A tyrosine on an exposed strand is the landmark of this site on riboflavin synthase from a Schekmanbacteria bacterium, where a 93-residue minibinder lies across the strand and the neighbouring loops and helical turns. The structures and binding effects described here all come from evaluating computer-modelled interfaces, and none has been measured.

The target sequence is: MPLFTGIIESVCKVKDFRRVGENAEITISYKPADKGFEIGESIAVDGVCLTVKSFSHEGFSADISPETLSLTTLSEKRTGSWVNIERALAFGGRIGGHFVSGHIDGKGFIKFYDLTANGGIIKIETDKKLLNEMVKKGSVAVDGISLTIAELDENSFSVAVIPHTFENTILQYKGIGEAVNIETDMLGKYVRRAIAEYKLSDKRDTISFELLKNAGFTD

The starting binder is: MVETDDGLRVVVEVEDPDAELDVEVEVEDLEIEIEGSGGGKFRLVLPIKRDYFLRSMDLEDNRLVIDGIPLDSPIIKRFARPITRNRRSFPPR

This is the structural model for those sequences.
């Protein structure tokens, strides 16, 4: 199983993007600094784990499933689009961020920028389901970028971004209203599940009333 | 519309709060173009004295409020590239 760290290695251009039936094929211009690509290698593209189908000295191609197209920002890419690239963690590699699977949980939309001389805060709107898996000062991957959650609101979260991150990721190209891929931290998923199990156990009577009410049994 | 040394604020009155409003804002070549569709179709093109990076775009009490920071601000030069097109959708009220 491939793992990523959320530390972007390169910002690359999409060379070609074409729909092939319900699938898509993306070709990315990327010149590896060391070892070349391998067929079957996993590469995170805006945080989406893709498998190298073919490659050259100038880049690689990968297939994108219909499920991935519908869930992520990859359906919006076209020739000339920018993408974040991270190759899967090699044996003995360093972990600079947090564990990132490359399986996107959903999308968010940039609502607000709060920029200062020392860095920036980006506020992102997203589904309540994803927000329930987040905690202040915890980690989240945004377009494959490992970031620290600064604040949580009812319908949004904020991430702190330092200048280096802006300069070395596609965040420098994103404006108000643009979509981003979100992967919540694995720990957040386990905590959310544990809390849901606890609430069902303790709130059985309340949930029972709601179910009966919705089904028309009480009145 | 208000332009100051510190920024730009544009307020647009929106007539139909019961429908989804899609807003697109383009800032380029010393103009700001604001186009709404859905709940109330409108298009505004306003001259501006300098170009801006949009910080926020919010709908409050039937008013669309757009804030920008000058592109020549030291803060913007450090963190972001010019982004000429921004869009948001606002659900019915």
């Amino acid at each position: 199983m491939p793992l990523f760290t959320g530390i972007i290695e390169s910002v690359c251009k999409v060379k070609d993007f074409r729909r092939v039936g319900e699938n898509a094929e993306i070709t990315i211009s990327y010149k590896p600094a060391d070892k070349g690509f391998e067929i079957g290698e996993s590469i995170a593209v805006d945080g989406v784990c893709l498998t190298v189908k073919s490659f050259s000295h100038e880049g690689f191609s990968a297939d994108i499933s219909p499920e991935t197209l519908s869930l992520t920002t990859l359906s919006e890419k076209r020739t000339g689009s920018w993408v974040n690239i991270e190759r899967a963690l090699a044996f003995g590699g360093r972990i600079g961020g947090h564990f990132v699977s490359g399986h996107i949980d959903g999308k968010g939309f940039i609502k607000f920028y709060d920029l200062t001389a020392n860095g920036g805060i980006i506020k992102i709107e997203t589904d309540k389901k994803l927000l329930n898996e987040m905690v202040k000062k915890g980690s989240v991957a945004v377009d494959g970028i490992s970031l620290t959650i600064a604040e949580l609101d009812e319908n949004s979260f904020s991430v702190a971004v330092i200048p280096h991150t802006f300069e070395n990721t596609i965040l420098q190209y994103k404006g108000i209203g643009e979509a981003v891929n979100i992967e919540t931290d694995m720990l957040g998923k386990y905590v959310r599940r544990a809390i849901a199990e606890y609430k069902l156990s303790d709130k059985r009577d309340t949930i029972s009333f709601e179910l009966l009410k919705n089904a028309g049994f009480t009145d | 519309m208000v332009e100051t040394d510190d920024g730009l604020r544009v307020v647009v009155e929106v007539e139909d709060p019961d429908a989804e409003l899609d807003v697109e804002v383009e800032v380029e070549d010393l103009e700001i173009e604001i186009e709404g569709s859905g709940g109330g179709k409108f298009r505004l093109v306003l001259p501006i004295k300098r170009d801006y990076f949009l910080r926020s775009m919010d709908l409050e009490d039937n008013r669309l409020v757009i804030d920008g920071i000058p592109l020549d601000s030291p803060i913007i030069k450090r963190f972001a590239r010019p982004i000429t097109r921004n869009r948001r959708s606002f659900p019915p009220r």

Unless stated otherwise, residues numbered above 100 belong to the target and lower numbers to the binder. At the start, a binder strand runs beside the tyrosine, Y113, with a backbone hydrogen bond from R55. The binder's helix rests against L115, P163 and F166. The loop after it hydrogen-bonds to Q172 through R81, and the following strand meets I176.

Trial 1 changes F to R at position 53, I to V at position 76 and F to L at position 79. The strand residue F53 lies against Y113 and L115, while on the helix I76 grazes L115 and F79 covers G119, P163 and F166. With these edits in place, the binder is predicted to bind worse than the starting design. It finds no reliable pose, so there are no new contacts to read. Losing hydrophobic surface at several places may be responsible, but the edits cannot be separated.

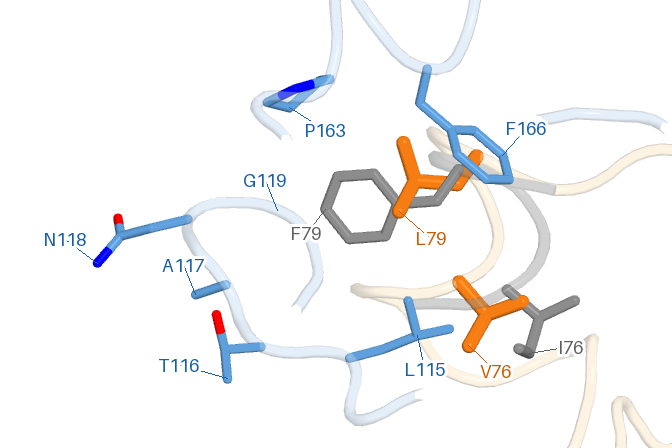
F to L at position 79 and I to V at position 76, near the target's L115, P163 and F166, with old side chains gray, new ones orange and target residues blue. Each close-up shows one of several predicted models, with close polar atoms joined by dashes; some don't hold up in repeat predictions, and the text doesn't count them.

Trial 2 changes D to E at position 67, a strand position with no lasting contact with the target. Predicted affinity stays about the same, and the edit is not kept. The glutamate makes no steady contact either, although R55 picks up a salt bridge to D114. Lengthening a side chain away from the interface while keeping its charge would be expected to matter little.

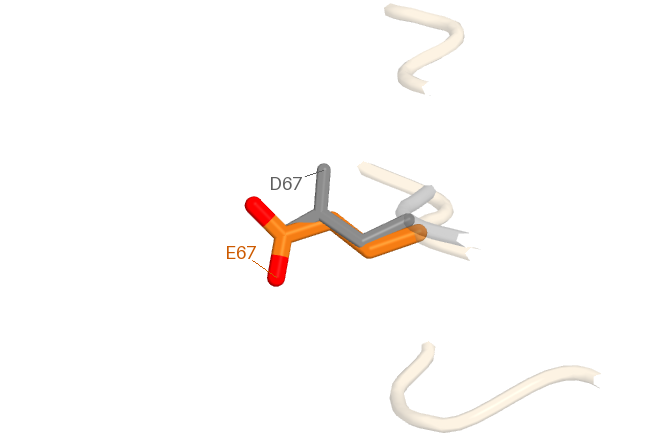
D to E at position 67, with no target residue close enough to be drawn.

Trial 3 changes R to V at position 88, on the strand that meets I176. The arginine forms a salt bridge with E125 but also sits near the positive charge of K111. The binder carrying valine is predicted to outperform the starting design, and it becomes the best design so far. V88 lightly touches I176 and G177, and I83 loses its contact with G175. Relief from repulsion by K111 probably outweighs the lost salt bridge, and a β-branched residue also suits a strand.

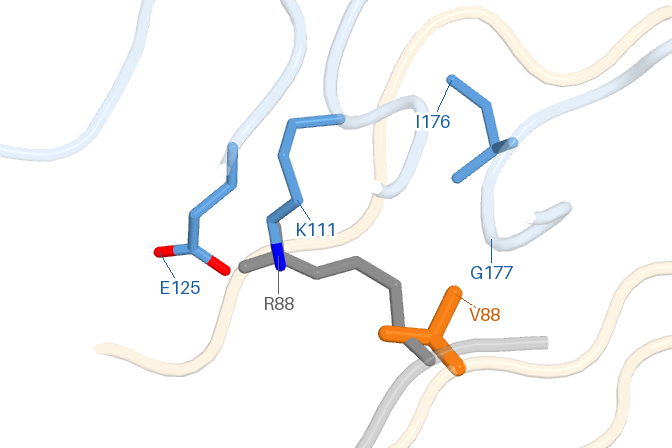
R to V at position 88, with the target's K111, E125, I176 and G177.

Trial 4 changes I to V at position 76, where the isoleucine only brushes L115. With this edit in place, the binder is expected to bind far worse than the best design so far. Valine still brushes L115, but R55 comes away from F112 and I83 from K174. The local contact does not explain so large a loss; perhaps the missing methyl group helps seat the helix against the rest of the binder.

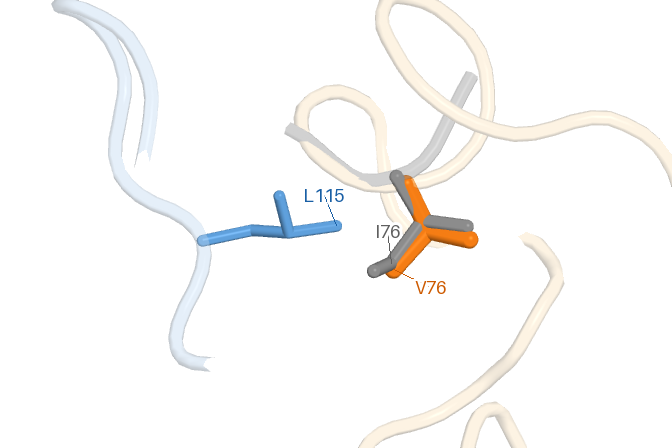
I to V at position 76, beside the target's L115.

Trial 5 changes F to L at position 79, where the ring rests on P163 and F166. Predicted affinity falls steeply, and the variant has no dependable pose. Proline and phenylalanine both make good partners for an aromatic ring, and in this version of the binder the smaller leucine apparently cannot take its place.

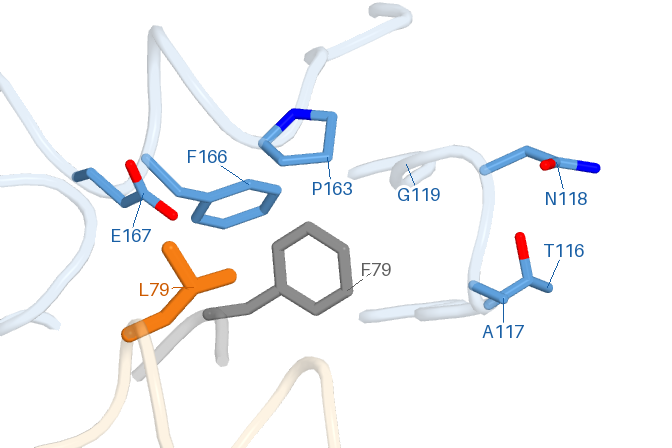
F to L at position 79, with the target's A117, P163, F166 and E167.

Trial 6 combines F to R at position 53, D to E at position 67 and F to L at position 79. F53 leans on Y113, D67 stays clear of the target, and F79 sits on P163 and F166. This binder is predicted to underperform the best design so far. It does adopt a pose, in which R53 lies along Y113 and hydrogen-bonds both to it and to the backbone of K174. L79 touches P163 and E167 but misses F166, and E67 remains out of contact. The arginine's bonds may be offsetting part of the cost of a poorly seated leucine.

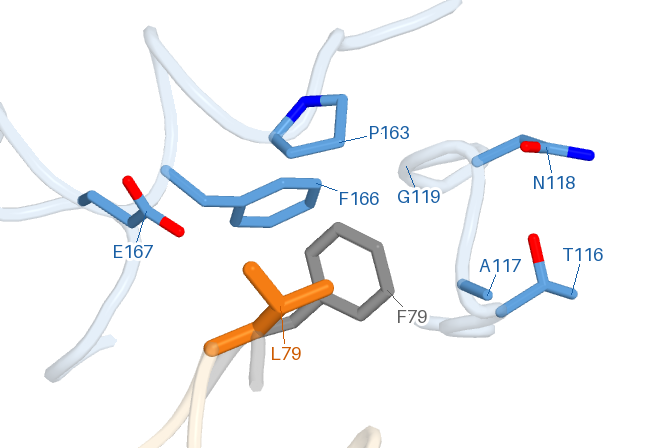
F to L at position 79, with the target's P163, F166 and E167.

Trial 7 changes R to E at position 55, S to F at position 56 and I to K at position 83. R55 and S56 both contact F112, R55 pairs its backbone with Y113, and I83 lies on Y173 and K174 from the loop. With these edits in place, modelled binding is far worse, and no convincing pose emerges. A glutamate near D114, a bulky ring at the strand pairing and a lysine near K174 could each be at fault.

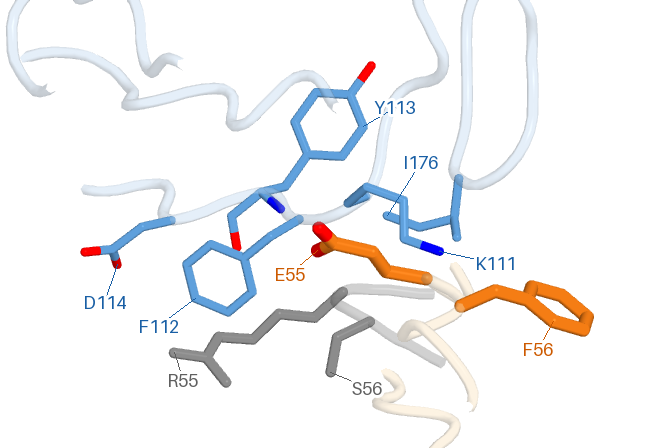
R to E at position 55 and S to F at position 56, laid onto the earlier design's pose beside the target's F112, Y113 and D114.

Trial 8 changes I to N at position 75, a helix residue in contact with L115 and T116. Predicted affinity drops sharply, and the binder can no longer be placed with confidence. Asparagine is a poor match for a leucine surface and a weaker helix former, so both the contact and the helix may suffer.

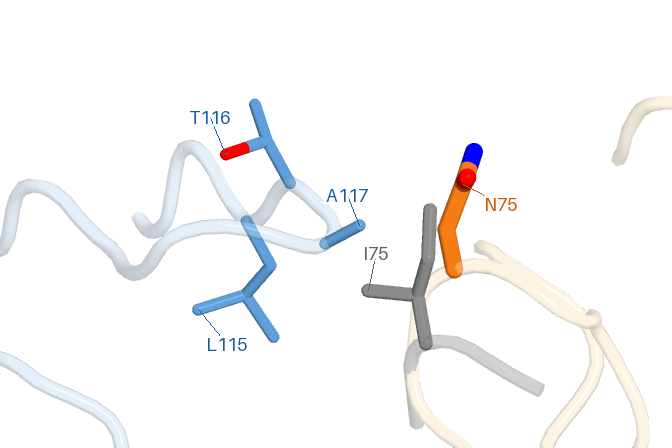
I to N at position 75, laid onto the earlier design's pose near the target's L115, T116 and A117.

Trial 9 changes L to G at position 54, a strand residue whose side chain rests on I176. The glycine variant is predicted to fall far short of the best design so far, and its pose is uncertain. Glycine removes the hydrophobic contact and probably also loosens the strand just before its pairing with Y113.

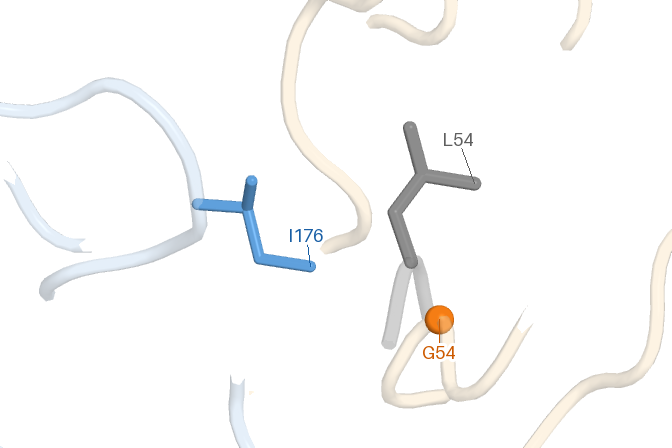
L to G at position 54, next to the target's I176.

Trial 10 changes M to I at position 57, R to E at position 78 and I to D at position 83. M57 contacts I176, R78 lies on P163 and hydrogen-bonds to the backbone of A117, and I83 covers Y173 and K174. With these edits in place, the binder is expected to bind worse. I57 keeps the I176 contact, but E78 only skims P163 and E167, and D83 hardly reaches Y173. F79 and T84 gain contacts with I162 and Y173 respectively, while R81 loses its backbone bond to Q172 and R85 comes near the target's own R78. The two acids are the likelier culprits, since one approaches E167 and the other replaces a hydrophobic contact, but neither is tested alone.

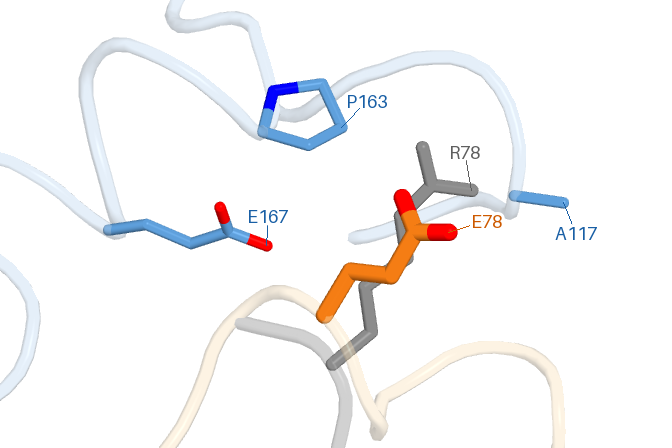
R to E at position 78, with the target's A117, P163 and E167.

Trial 11 changes L to Y at position 46, F to R at position 53 and F to L at position 79. L46 is on a strand without steady target contact, F53 rests on Y113, and F79 lies over P163 and F166. Predicted affinity rises greatly, and this becomes the best design so far, with all three edits carried forward alongside V88. R53 again lies along Y113 and hydrogen-bonds to it and to the K174 backbone. L79 now nestles among L115, A117, P163, F166 and E167. The helix seems to have shifted, since I75 leaves L115 and T116 while I76 gains T116, and on the strand S56 eases off F112.

The comparison with trial 6 is instructive. That variant also carries R53 and L79, and differs only at positions 46 and 67, neither of which makes steady contact with the target. Y46 may help indirectly by adjusting the binder's fold so that the leucine can seat, but the contacts do not establish this, and the credit belongs to the combination.

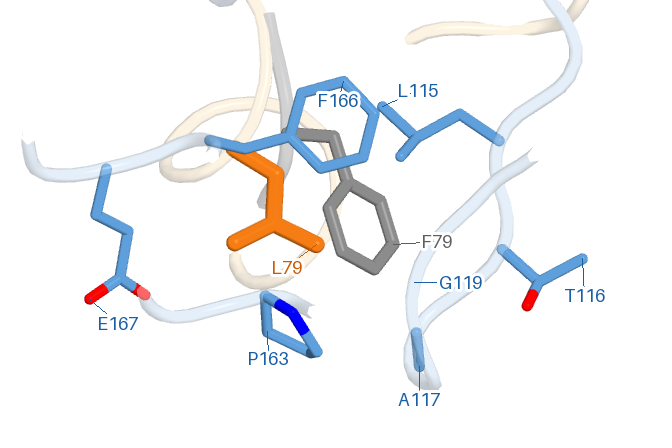
F to L at position 79, among the target's L115, A117, P163, F166 and E167.

Trial 12 changes R to L at position 55, S to L at position 56 and R to Y at position 78. In the current pose, R55 contacts F112, pairs its backbone with Y113 and forms a salt bridge with D114. S56 lightly touches K111, F112 and I176, and R78 forms a salt bridge with E167. This binder is predicted to do far worse than the best design so far, and it has no trustworthy pose. Both acidic target residues lose their partners, which is a plausible cause, although crowding at position 56 could contribute.

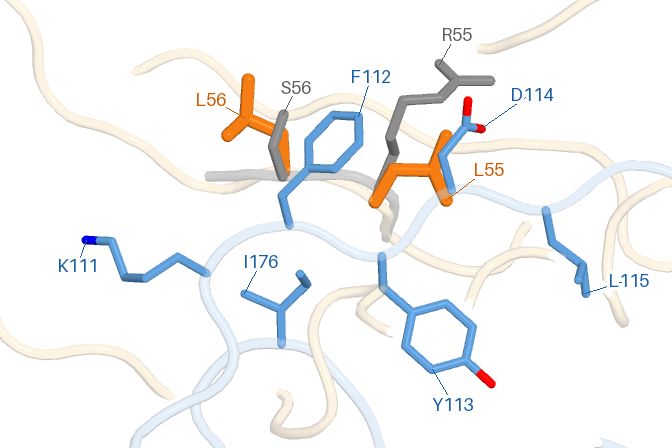
R to L at position 55 and S to L at position 56, laid onto the earlier design's pose near the target's F112, Y113 and D114.

Trial 13 changes R to F at position 53, I to E at position 76 and K to P at position 77. R53 bridges Y113 and the K174 backbone, I76 lies on L115 and T116, and K77 is a helix residue with no stable target contact. With these edits in place, computed binding is far weaker and the pose is unresolved. Phenylalanine cannot make the arginine's hydrogen bonds, glutamate puts a charge against L115, and proline tends to break a helix. Any of these might account for the loss.

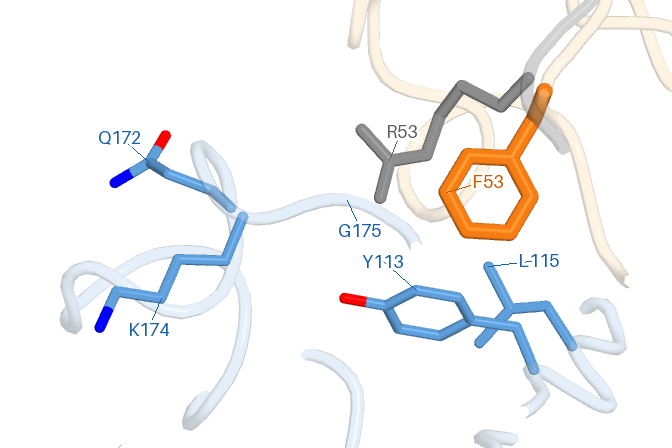
R to F at position 53, with the target's Y113, Q172 and K174.

Trial 14 changes L to T at position 79, where the leucine fills the hollow lined by L115, A117, P163, F166 and E167. Predicted affinity goes down a long way. Threonine reaches only F166 and E167, and I76 loses T116, although I83 gains contacts with Y173 and G175. A short, polar side chain probably leaves the hollow underfilled, consistent with a need for a sizeable hydrophobic residue here.

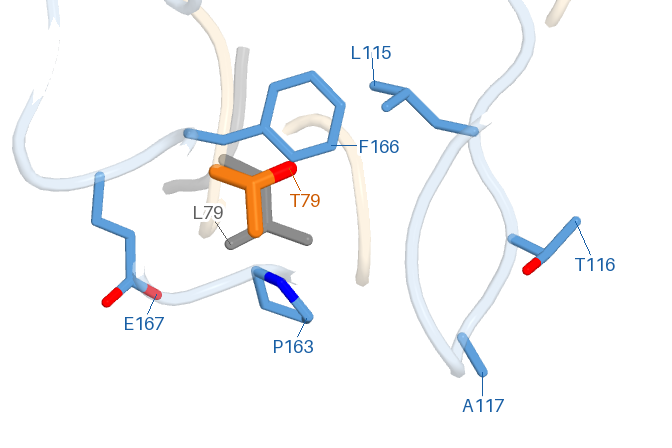
L to T at position 79, with the target's L115, A117, P163, F166 and E167.

Trial 15 changes S to G at position 56, R to H at position 78 and N to D at position 86. S56 grazes K111, F112 and I176, R78 is paired with E167, and N86 hydrogen-bonds to the backbone of I176. The binder carrying these edits is predicted to trail the best design so far by a wide margin, with no well-defined pose. Histidine is shorter than arginine and mostly uncharged, aspartate lacks asparagine's hydrogen-bond donor, and glycine may slacken the strand. Their separate effects are unknown.

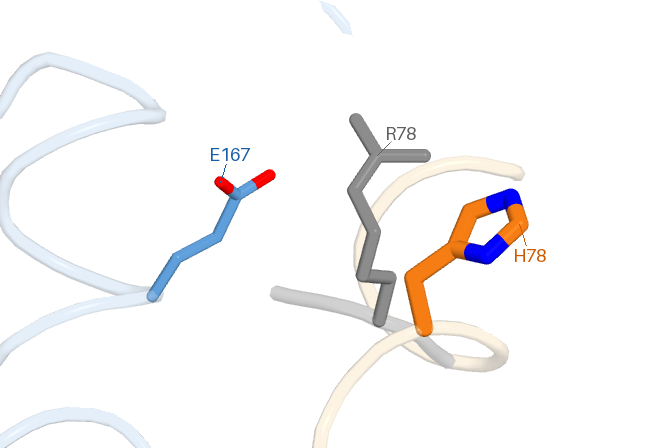
R to H at position 78, laid onto the earlier design's pose beside the target's E167.

The best design overall is the one from trial 11, with Y46, R53, L79 and V88. It has a confidently modelled interface and is predicted to bind far better than the starting design.

Its sequence is: MVETDDGLRVVVEVEDPDAELDVEVEVEDLEIEIEGSGGGKFRLVYPIKRDYRLRSMDLEDNRLVIDGIPLDSPIIKRLARPITRNRVSFPPR

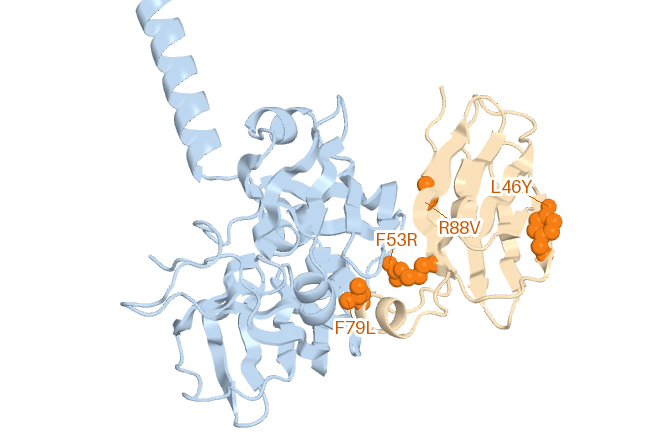
The whole final complex, with the target pale blue, the binder pale orange and the side chains that differ from the start as orange spheres.

For this target, the predictions favor a strand paired with the backbone of Y113 and a helix that brings hydrophobic side chains onto the surface from L115 to F166. Position 79 needs a large nonpolar residue: phenylalanine serves in the earlier designs, while leucine pays off only when accompanied by both R53 and Y46. Isoleucine is preferred at positions 75 and 76, where I69 also helps cover L115. Leucine at 54 and valine at 88 give I176 nonpolar company.

Around this core, the favored design places arginine at 53 against Y113 and the K174 backbone, at 55 against D114 and at 78 against E167, with R81 bonding to Q172 and N86 to the I176 backbone. These polar assignments rest on modelled contacts and combined edits, so they are less certain. The predictions argue against a positive charge at 88 beside K111, glycine at 54, and smaller or polar replacements on the hydrophobic face of the helix. More tentatively, they also disfavor acids facing D114 or E167 and proline within the helix.